Designing a nanobody against a DUF2185 protein

The starting design is a nanobody (VHH) of 112 residues that sits across strands and loops of its target, a DUF2185 domain-containing protein from Sphingobium terrigena. All structures and binding effects here come from computation, not experiment.

Target sequence: MSWIFDQAPNVACIADRSIMDGRPVLTVAHYEDDHSWAFLDGSLFDPADALVVAMSEVVDRHPDLAEVADLPSGWSATRIAKGQPWLRLKDE

Starting design: EVQLVESGGGLVQAGGSLRLSCVASGIGASLIFMAWYRQPPGNERDWVATIYRRDTSYADSVKGRFTVSRDNAKNTLYLQMNSLEPEDTATYYCWDPLRDIWGQGTLVTVSS

Structure prediction before any mutation:
């Protein structure tokens, strides 16, 4: 229906395997360098386990990501658990 | 239209070292999430290392000998290869997974 992210639904993003398997997204990054997005479960991230999937694959599984669709490039958002407030921080 | 160009390959004796470079160019070029692969002669392309921001991961066969690094000012990804073995002989490629773009490769030959 309504798509509110700056990247189109078919554009690639970085995702943890765990969030594709149903765990909640606890960390979101919107990179200034290339405007790419990363969606992570907040645990220790191993780059070898990262997936590259379409934006829609993540957002459709995790509709609460609409809460951070306005995150500016160069910023990250974290929360302690699903349903809790996001803390937004500018990246270094 | 990002392009990746590898360089630094060559012939080296076992026990030696080489540093490979991968220069990214074009609008939107970024090294935030990059990988190194290698293809030994007559074999499939094997994963070597991945870098995401500051985090790195390595294939078991290269851990402790190879190091990935990045120089954002030069838009260059590096692979430092130490203690080279004949089994490291391969064409080495850098890969941008987000854009699914590969470089042309640079040949490393390790003689015994």
């Amino acid at each position: 229906m309504s798509w509110i992210f700056d990247q189109a639904p078919n554009v690639a993003c970085i995702a943890d395997r765990s969030i594709m398997d149903g765990r909640p997204v606890l960390t979101v990054a919107h990179y200034e360098d290339d405007h790419s997005w990363a969606f992570l479960d907040g645990s220790l991230f191993d780059p070898a386990d990262a997936l590259v999937v379409a934006m829609s694959e993540v957002v459709d599984r995790h509709p609460d990501l609409a809460e951070v669709a306005d995150l500016p490039s160069g910023w990250s958002a974290t929360r302690i658990a699903k349903g809790q407030p996001w803390l937004r921080l500018k990246d270094e | 239209e990002v392009q990746l160009v590898e360089s630094g390959g060559g012939l080296v004796q076992a026990g030696g070292s080489l540093r490979l470079s991968c220069v990214a160019s074009g609008i939107g070029a970024s090294l935030i999430f990059m990988a190194w692969y290698r293809q030994p002669p007559g074999n499939e392309r094997d994963w070597v290392a991945t870098i995401y921001r500051r985090d790195t991961s390595y294939a078991d066969s290269v851990k402790g000998r190879f190091t990935v690094s990045r120089d954002n000012a030069k838009n260059t990804l590096y692979l430092q290869m130490n203690s080279l073995e004949p089994e490291d002989t391969a064409t080495y490629y850098c890969w941008d997974p987000l854009r699914d773009i590969w470089g042309q490769g640079t040949l490393v030959t390790v003689s015994s």

Numbering runs sequentially along each chain, not by an antibody scheme. In the binder's CDR1, Ser30 touches target Asp34, Ile32 touches Tyr31, and Phe33 covers Ile14, Ala50 and Val52. In CDR2, Tyr52 lies against target Ile14, Tyr31, Phe45 and Pro47, Arg53 meets Tyr31, Thr50 and Asp55 rest on Pro47, and Ser57 hydrogen-bonds to Asp46. In CDR3, Leu98 sits on the target's strands and Arg99 forms a salt bridge with Asp34. Framework Trp47 contacts target Ala48.

Each trial mutates the binder and is compared with the reference, the best design up to that point.

1. Problem: Leu98 lies against target Ala12, Cys13, Ile14 and Val52. What does Leu98Trp do? Solution: The variant is predicted to bind more tightly and becomes the reference. Trp98 meets the same residues, and its broad ring probably covers this nonpolar patch more fully. Elsewhere, binder Arg53 gains salt bridges with target Asp33 and Asp34 and a hydrogen bond to Ser36, while binder Ser30, Ile32 and Phe33 lose their packing with Asp34, Tyr31 and Ala50, respectively.

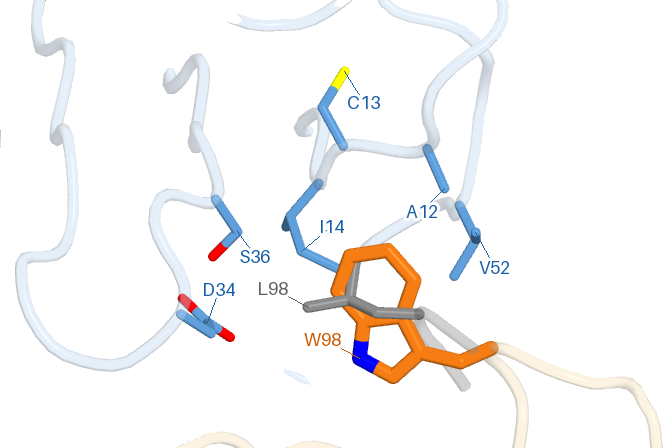
Leu98Trp, with the old side chain gray, the new one orange, and target Ala12, Cys13, Ile14, Asp34, Ser36 and Val52 blue. Here and below, any dashes link polar atoms that lie close in one sampled model; the text follows the consensus of the predictions, so the two can differ.

2. Problem: Trp98 now covers target Ala12, Cys13, Ile14 and Val52. How does Trp98Phe compare? Solution: It is expected to be a weaker binder, so Trp98 stays. Phe98 keeps the other contacts but misses Cys13, which suggests that the reach of the ring matters.

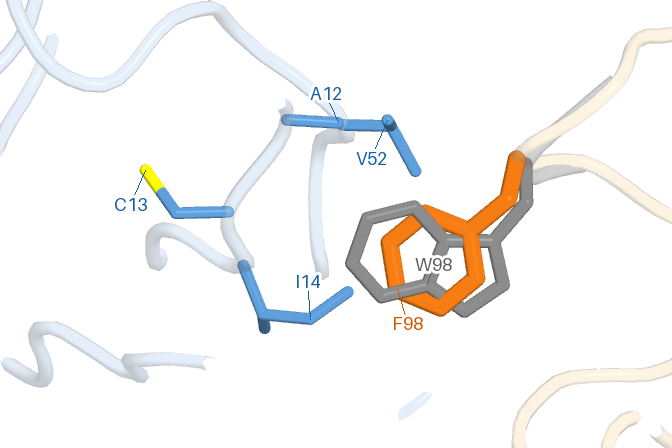
Trp98Phe beside target Ala12, Cys13, Ile14 and Val52.

3. Problem: In the reference, Asp55 rests on target Phe45 and Pro47. What follows from Asp55Trp? Solution: Predicted binding is about the same, and the reference stands. Trp55 touches the same residues, so its extra bulk apparently finds little to add here.

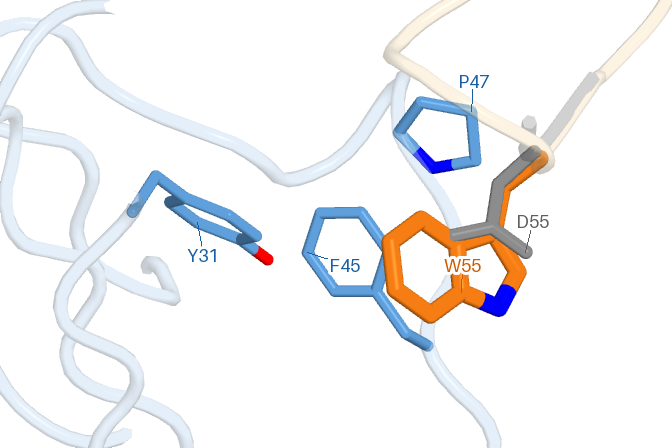
Asp55Trp with target Tyr31, Phe45 and Pro47.

4. Problem: Thr56 in CDR2 only grazes target Pro47. What is the effect of Thr56Val? Solution: The variant is expected to bind about as well and is not kept. Val56 also just brushes Pro47, probably too lightly for the exchange of a hydroxyl for a methyl to matter.

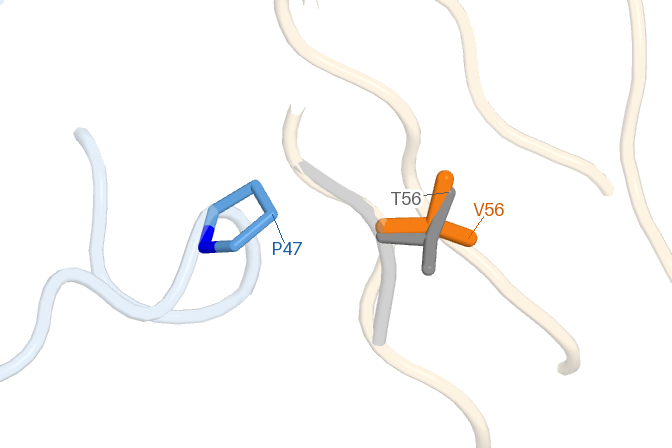
Thr56Val near target Pro47.

5. Problem: Tyr52 contacts target Ile14 and Phe45, Asp55 contacts Phe45 and Pro47, and Trp98 covers the strand patch. How do Tyr52Asn, Asp55Leu and Trp98Glu fare together? Solution: This design is predicted to bind far more weakly and is dropped. It cannot be placed reliably on the target. Trading aromatic rings for polar or charged groups over nonpolar surface is a plausible cause, though no single mutation can be blamed.

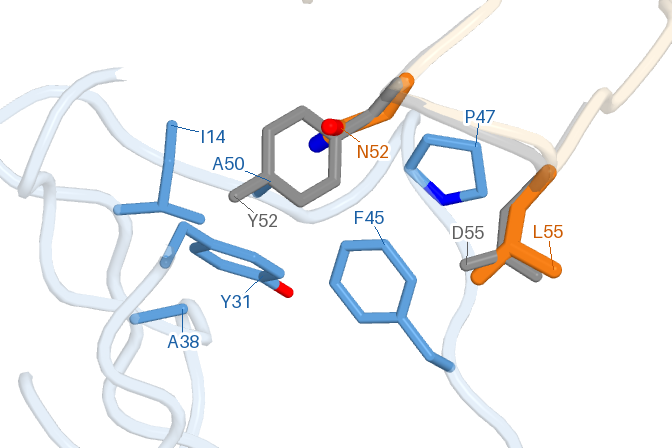
Tyr52Asn and Asp55Leu laid onto the earlier design's pose, near target Ile14, Tyr31, Phe45 and Pro47.

6. Problem: Tyr52 lies on target Ile14 and Phe45, Arg53 engages Tyr31, Asp33, Asp34 and Ser36, and Ser57 meets Asp46 and Pro47. What comes of combining Tyr52Met, Arg53Tyr and Ser57Tyr? Solution: A much weaker binder is expected, and the reference is unchanged. No dependable pose emerges. The loss of CDR2's polar contacts may contribute, but this trial cannot separate the mutations.

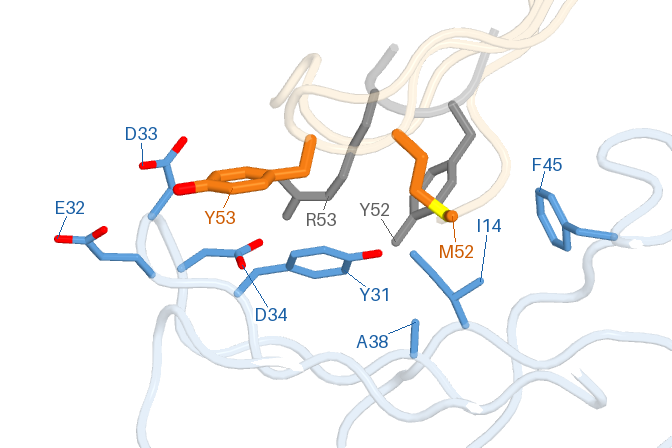
Tyr52Met and Arg53Tyr with target Ile14, Tyr31, Asp33, Asp34 and Phe45.

7. Problem: Ser57 hydrogen-bonds to target Asp46 and leans on Pro47. What does Ser57Val do alone? Solution: The variant is predicted to bind far more weakly, so Ser57 remains. Its position on the target is uncertain. Valine has no hydroxyl to offer the carboxylate of Asp46, and its branched shape may also crowd the site.

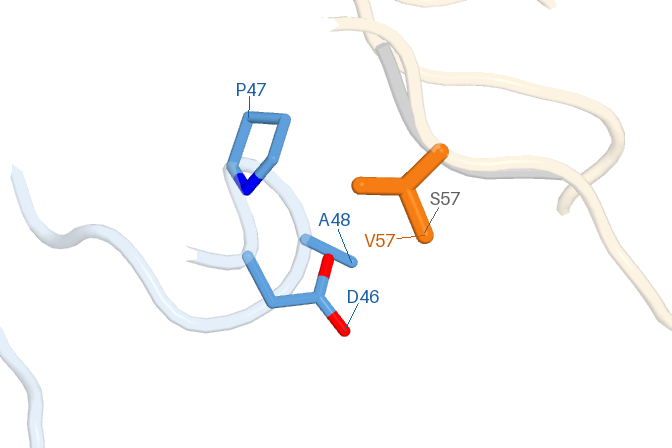
Ser57Val laid onto the earlier design's pose, beside target Asp46, Pro47 and Ala48.

8. Problem: Ile32 in CDR1 lightly brushes target Asp33 and Asp34. How does Ile32Phe fare? Solution: It is expected to be a weaker binder and is set aside. Phe32 grazes only Asp34. Such faint contacts do not explain the decline.

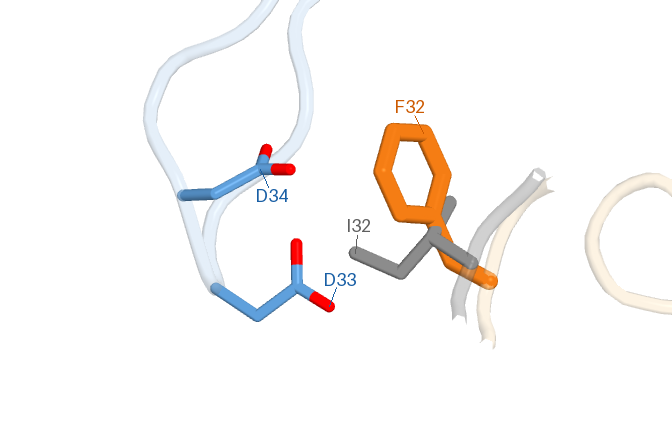
Ile32Phe near target Asp33 and Asp34.

9. Problem: Pro97 in CDR3 makes glancing contact with target Val52. What happens with Pro97Lys? Solution: The result is expected to be a stronger binder and becomes the reference, carrying Trp98 and Lys97. The lysine skims target Pro47, Ala48, Ala50 and Val52, while binder Phe33 regains Ala50 and binder Thr50 picks up Ala48. Replacing the rigid proline may let the neighboring surfaces settle closer together.

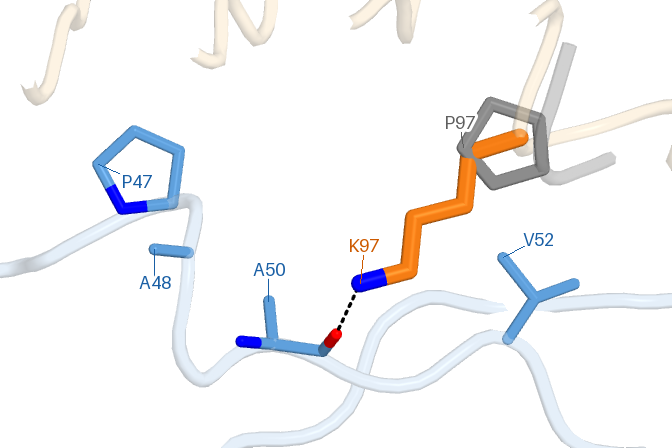
Pro97Lys with target Pro47, Ala48, Ala50 and Val52.

10. Problem: Leu31 in CDR1 has no lasting contact with the target. What does Leu31Val do? Solution: Predicted binding is essentially unchanged, and Leu31 stays. Val31 makes no consistent contact either, as would fit a position outside the interface.

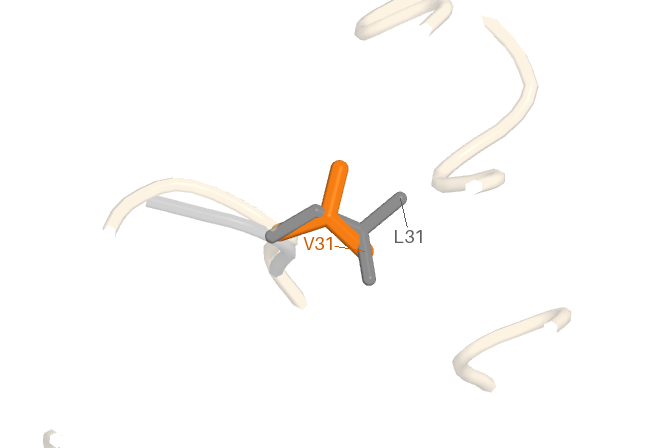
Leu31Val, with no target residue close enough to draw.

11. Problem: Arg53 rests on target Tyr31, forms salt bridges with Asp33 and Asp34, and hydrogen-bonds to Ser36. What is the effect of Arg53Tyr by itself? Solution: The design is predicted to bind much more weakly and is discarded. It has no trustworthy pose. This acidic loop probably needs the positive charge that tyrosine lacks.

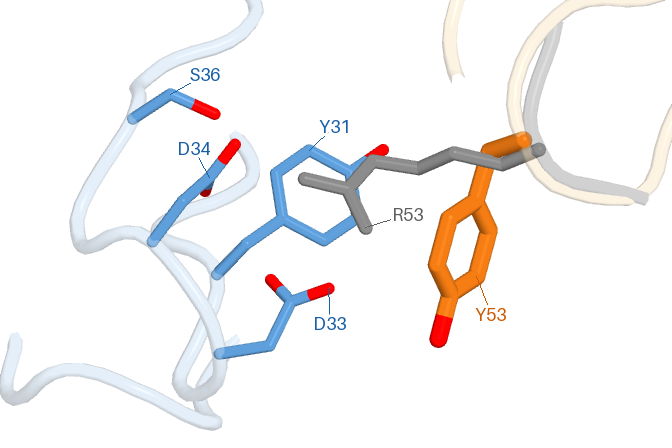
Arg53Tyr laid onto the earlier design's pose, with target Tyr31, Asp33, Asp34 and Ser36.

12. Problem: Asp55 still sits against target Phe45 and Pro47. How does Asp55Leu compare? Solution: A weaker binder is expected, so the reference holds. Leu55 touches the same residues, leaving the loss unexplained. A nonpolar neighborhood does not guarantee that a nonpolar replacement helps.

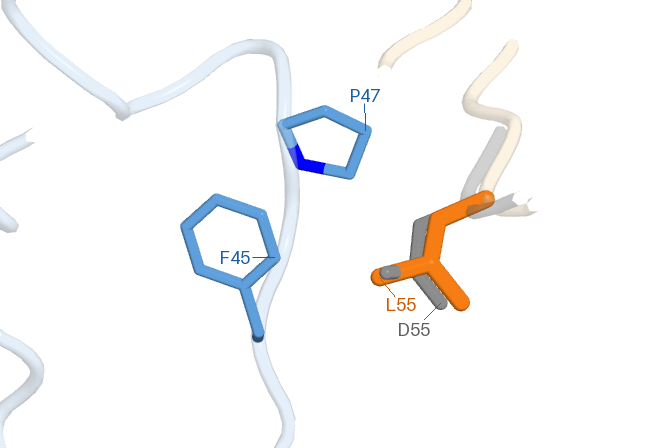
Asp55Leu beside target Phe45 and Pro47.

13. Problem: Phe33 covers target Ile14, Ala50 and Val52, Asp55 meets Phe45 and Pro47, and Thr56 grazes Pro47. What do Phe33Leu, Asp55Trp and Thr56Gln do together? Solution: The variant is predicted to bind more tightly, and all three mutations enter the reference. Leu33 keeps Ile14 and Ala50 but gives up Val52, Trp55 reaches target Leu40 as well as Phe45 and Pro47, and Gln56 still only brushes Pro47. The added Leu40 contact may help, but Asp55Trp alone makes little difference in trial 3, on an earlier reference, so the credit belongs to the set.

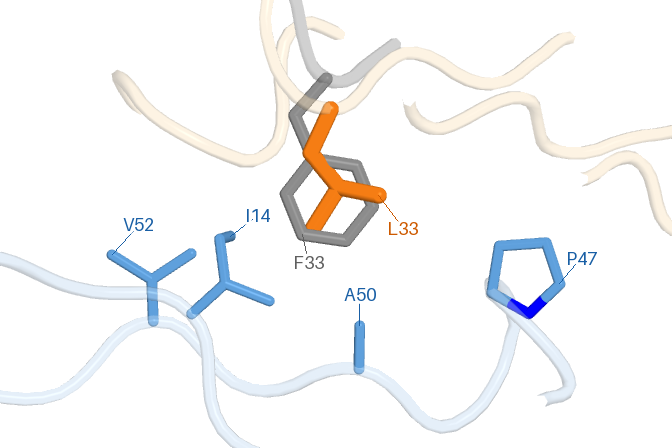
Phe33Leu with target Ile14, Pro47, Ala50 and Val52.

14. Problem: Binder Thr50 in CDR2 lies against target Pro47 and Ala48. What follows from Thr50Asn? Solution: It is predicted to bind more weakly, and threonine is retained. Asn50 keeps Pro47 but loses Ala48. Threonine's methyl group probably suits these nonpolar helix residues better than an amide does.

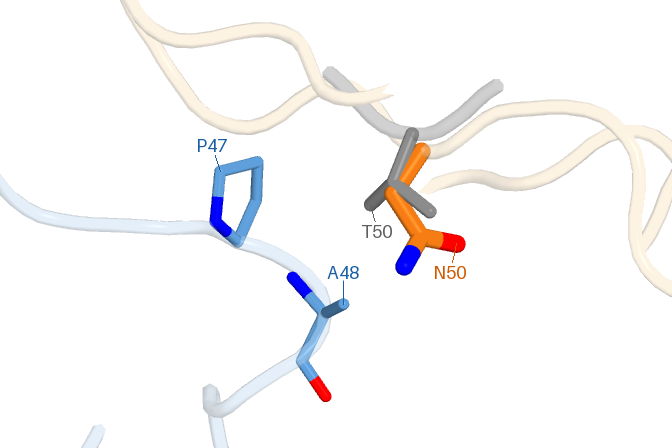
Thr50Asn beside target Pro47 and Ala48.

15. Problem: Leu33 contacts target Ile14 and Ala50, Gln56 skims Pro47, and Trp98 covers the strand patch. How do Leu33Asp, Gln56Ile and Trp98Phe fare together? Solution: The combination is expected to be a far weaker binder and is not kept. Its placement is too uncertain to give contacts. Trp98Phe is already unfavorable in trial 2, and a carboxylate beside target Ile14 may add to the cost.

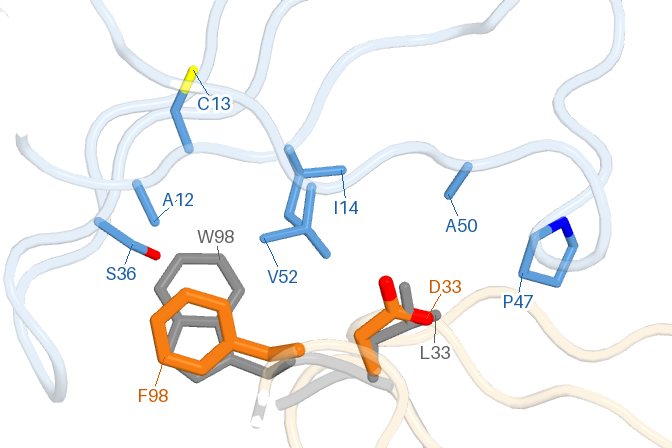
Trp98Phe and Leu33Asp laid onto the earlier design's pose, near target Ala12, Cys13, Ile14, Ala50 and Val52.

16. Problem: With binder Leu33 against target Ile14 and Ala50, what does Leu33Arg do? Solution: The variant is predicted to bind far more weakly, so Leu33 stays. No reliable binding arrangement appears. A long, charged side chain is probably hard to bury against this nonpolar surface.

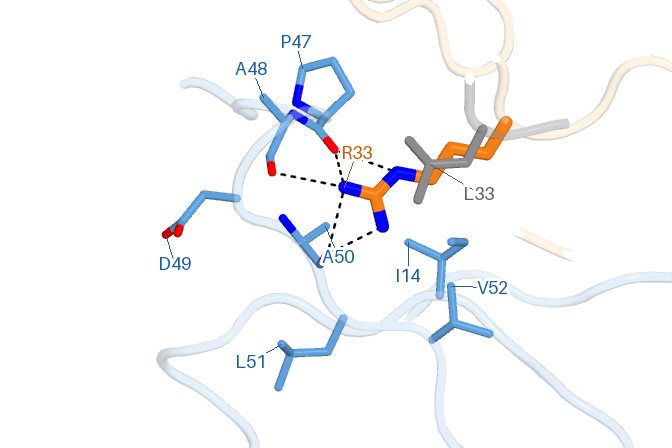
Leu33Arg with target Ile14 and the stretch from Pro47 to Val52.

17. Problem: Starting from the same contacts with target Ile14 and Ala50, how does Leu33Tyr compare? Solution: It is expected to be a weaker binder, and the reference stands. Tyr33 lies against Ile14, Pro47 and Val52 and hydrogen-bonds to the backbone of Pro47 and Ala50. Those bonds may not repay the cost of stripping water from the hydroxyl and fitting a larger group.

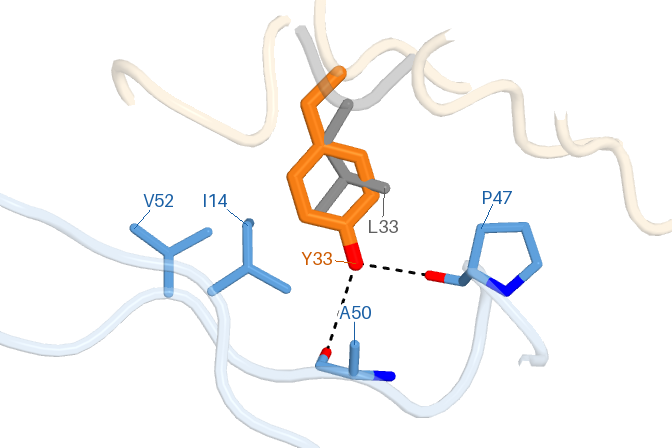
Leu33Tyr with target Ile14, Pro47, Ala50 and Val52.

The best design overall comes from trial 13. It carries Phe33Leu, Asp55Trp, Thr56Gln, Pro97Lys and Leu98Trp, and is predicted to bind far more tightly than the starting design, with a confidently modelled interface.

Final design: EVQLVESGGGLVQAGGSLRLSCVASGIGASLILMAWYRQPPGNERDWVATIYRRWQSYADSVKGRFTVSRDNAKNTLYLQMNSLEPEDTATYYCWDKWRDIWGQGTLVTVSS

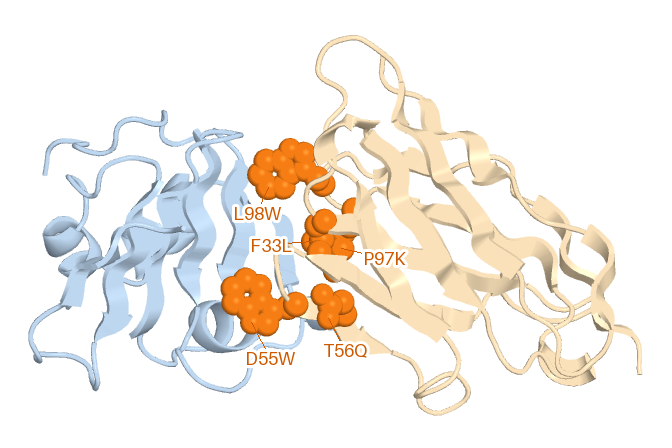
The final complex, with the target pale blue, the binder pale orange, and side chains that differ from the start as orange spheres.

For this target, the predictions favor broad nonpolar coverage supported by specific polar contacts. On the strands, they favor tryptophan at binder position 98, over target Ala12, Cys13, Ile14 and Val52, and a nonpolar residue such as leucine at position 33, against Ile14 and Ala50. Binder Tyr52 and Trp55 extend the coverage to target Leu40, Phe45 and Pro47, although neither is shown to help on its own. Binder Thr50 and Trp47 meet the helical segment at Pro47 and Ala48.

The favored polar residues are a positively charged Arg53 for target Asp33 and Asp34, and a small, hydroxyl-bearing Ser57 for Asp46. Lysine is preferred to proline at binder position 97, and in the final model it hydrogen-bonds to the backbone of target Ala50. Binder positions 31 and 56 appear to tolerate modest changes.

The predictions argue against charge or tyrosine at binder position 33, smaller side chains at 98, and removing the charge at 53 or the hydroxyl at 57. Phenylalanine at 32, asparagine at 50 and leucine at 55 are also expected to weaken binding.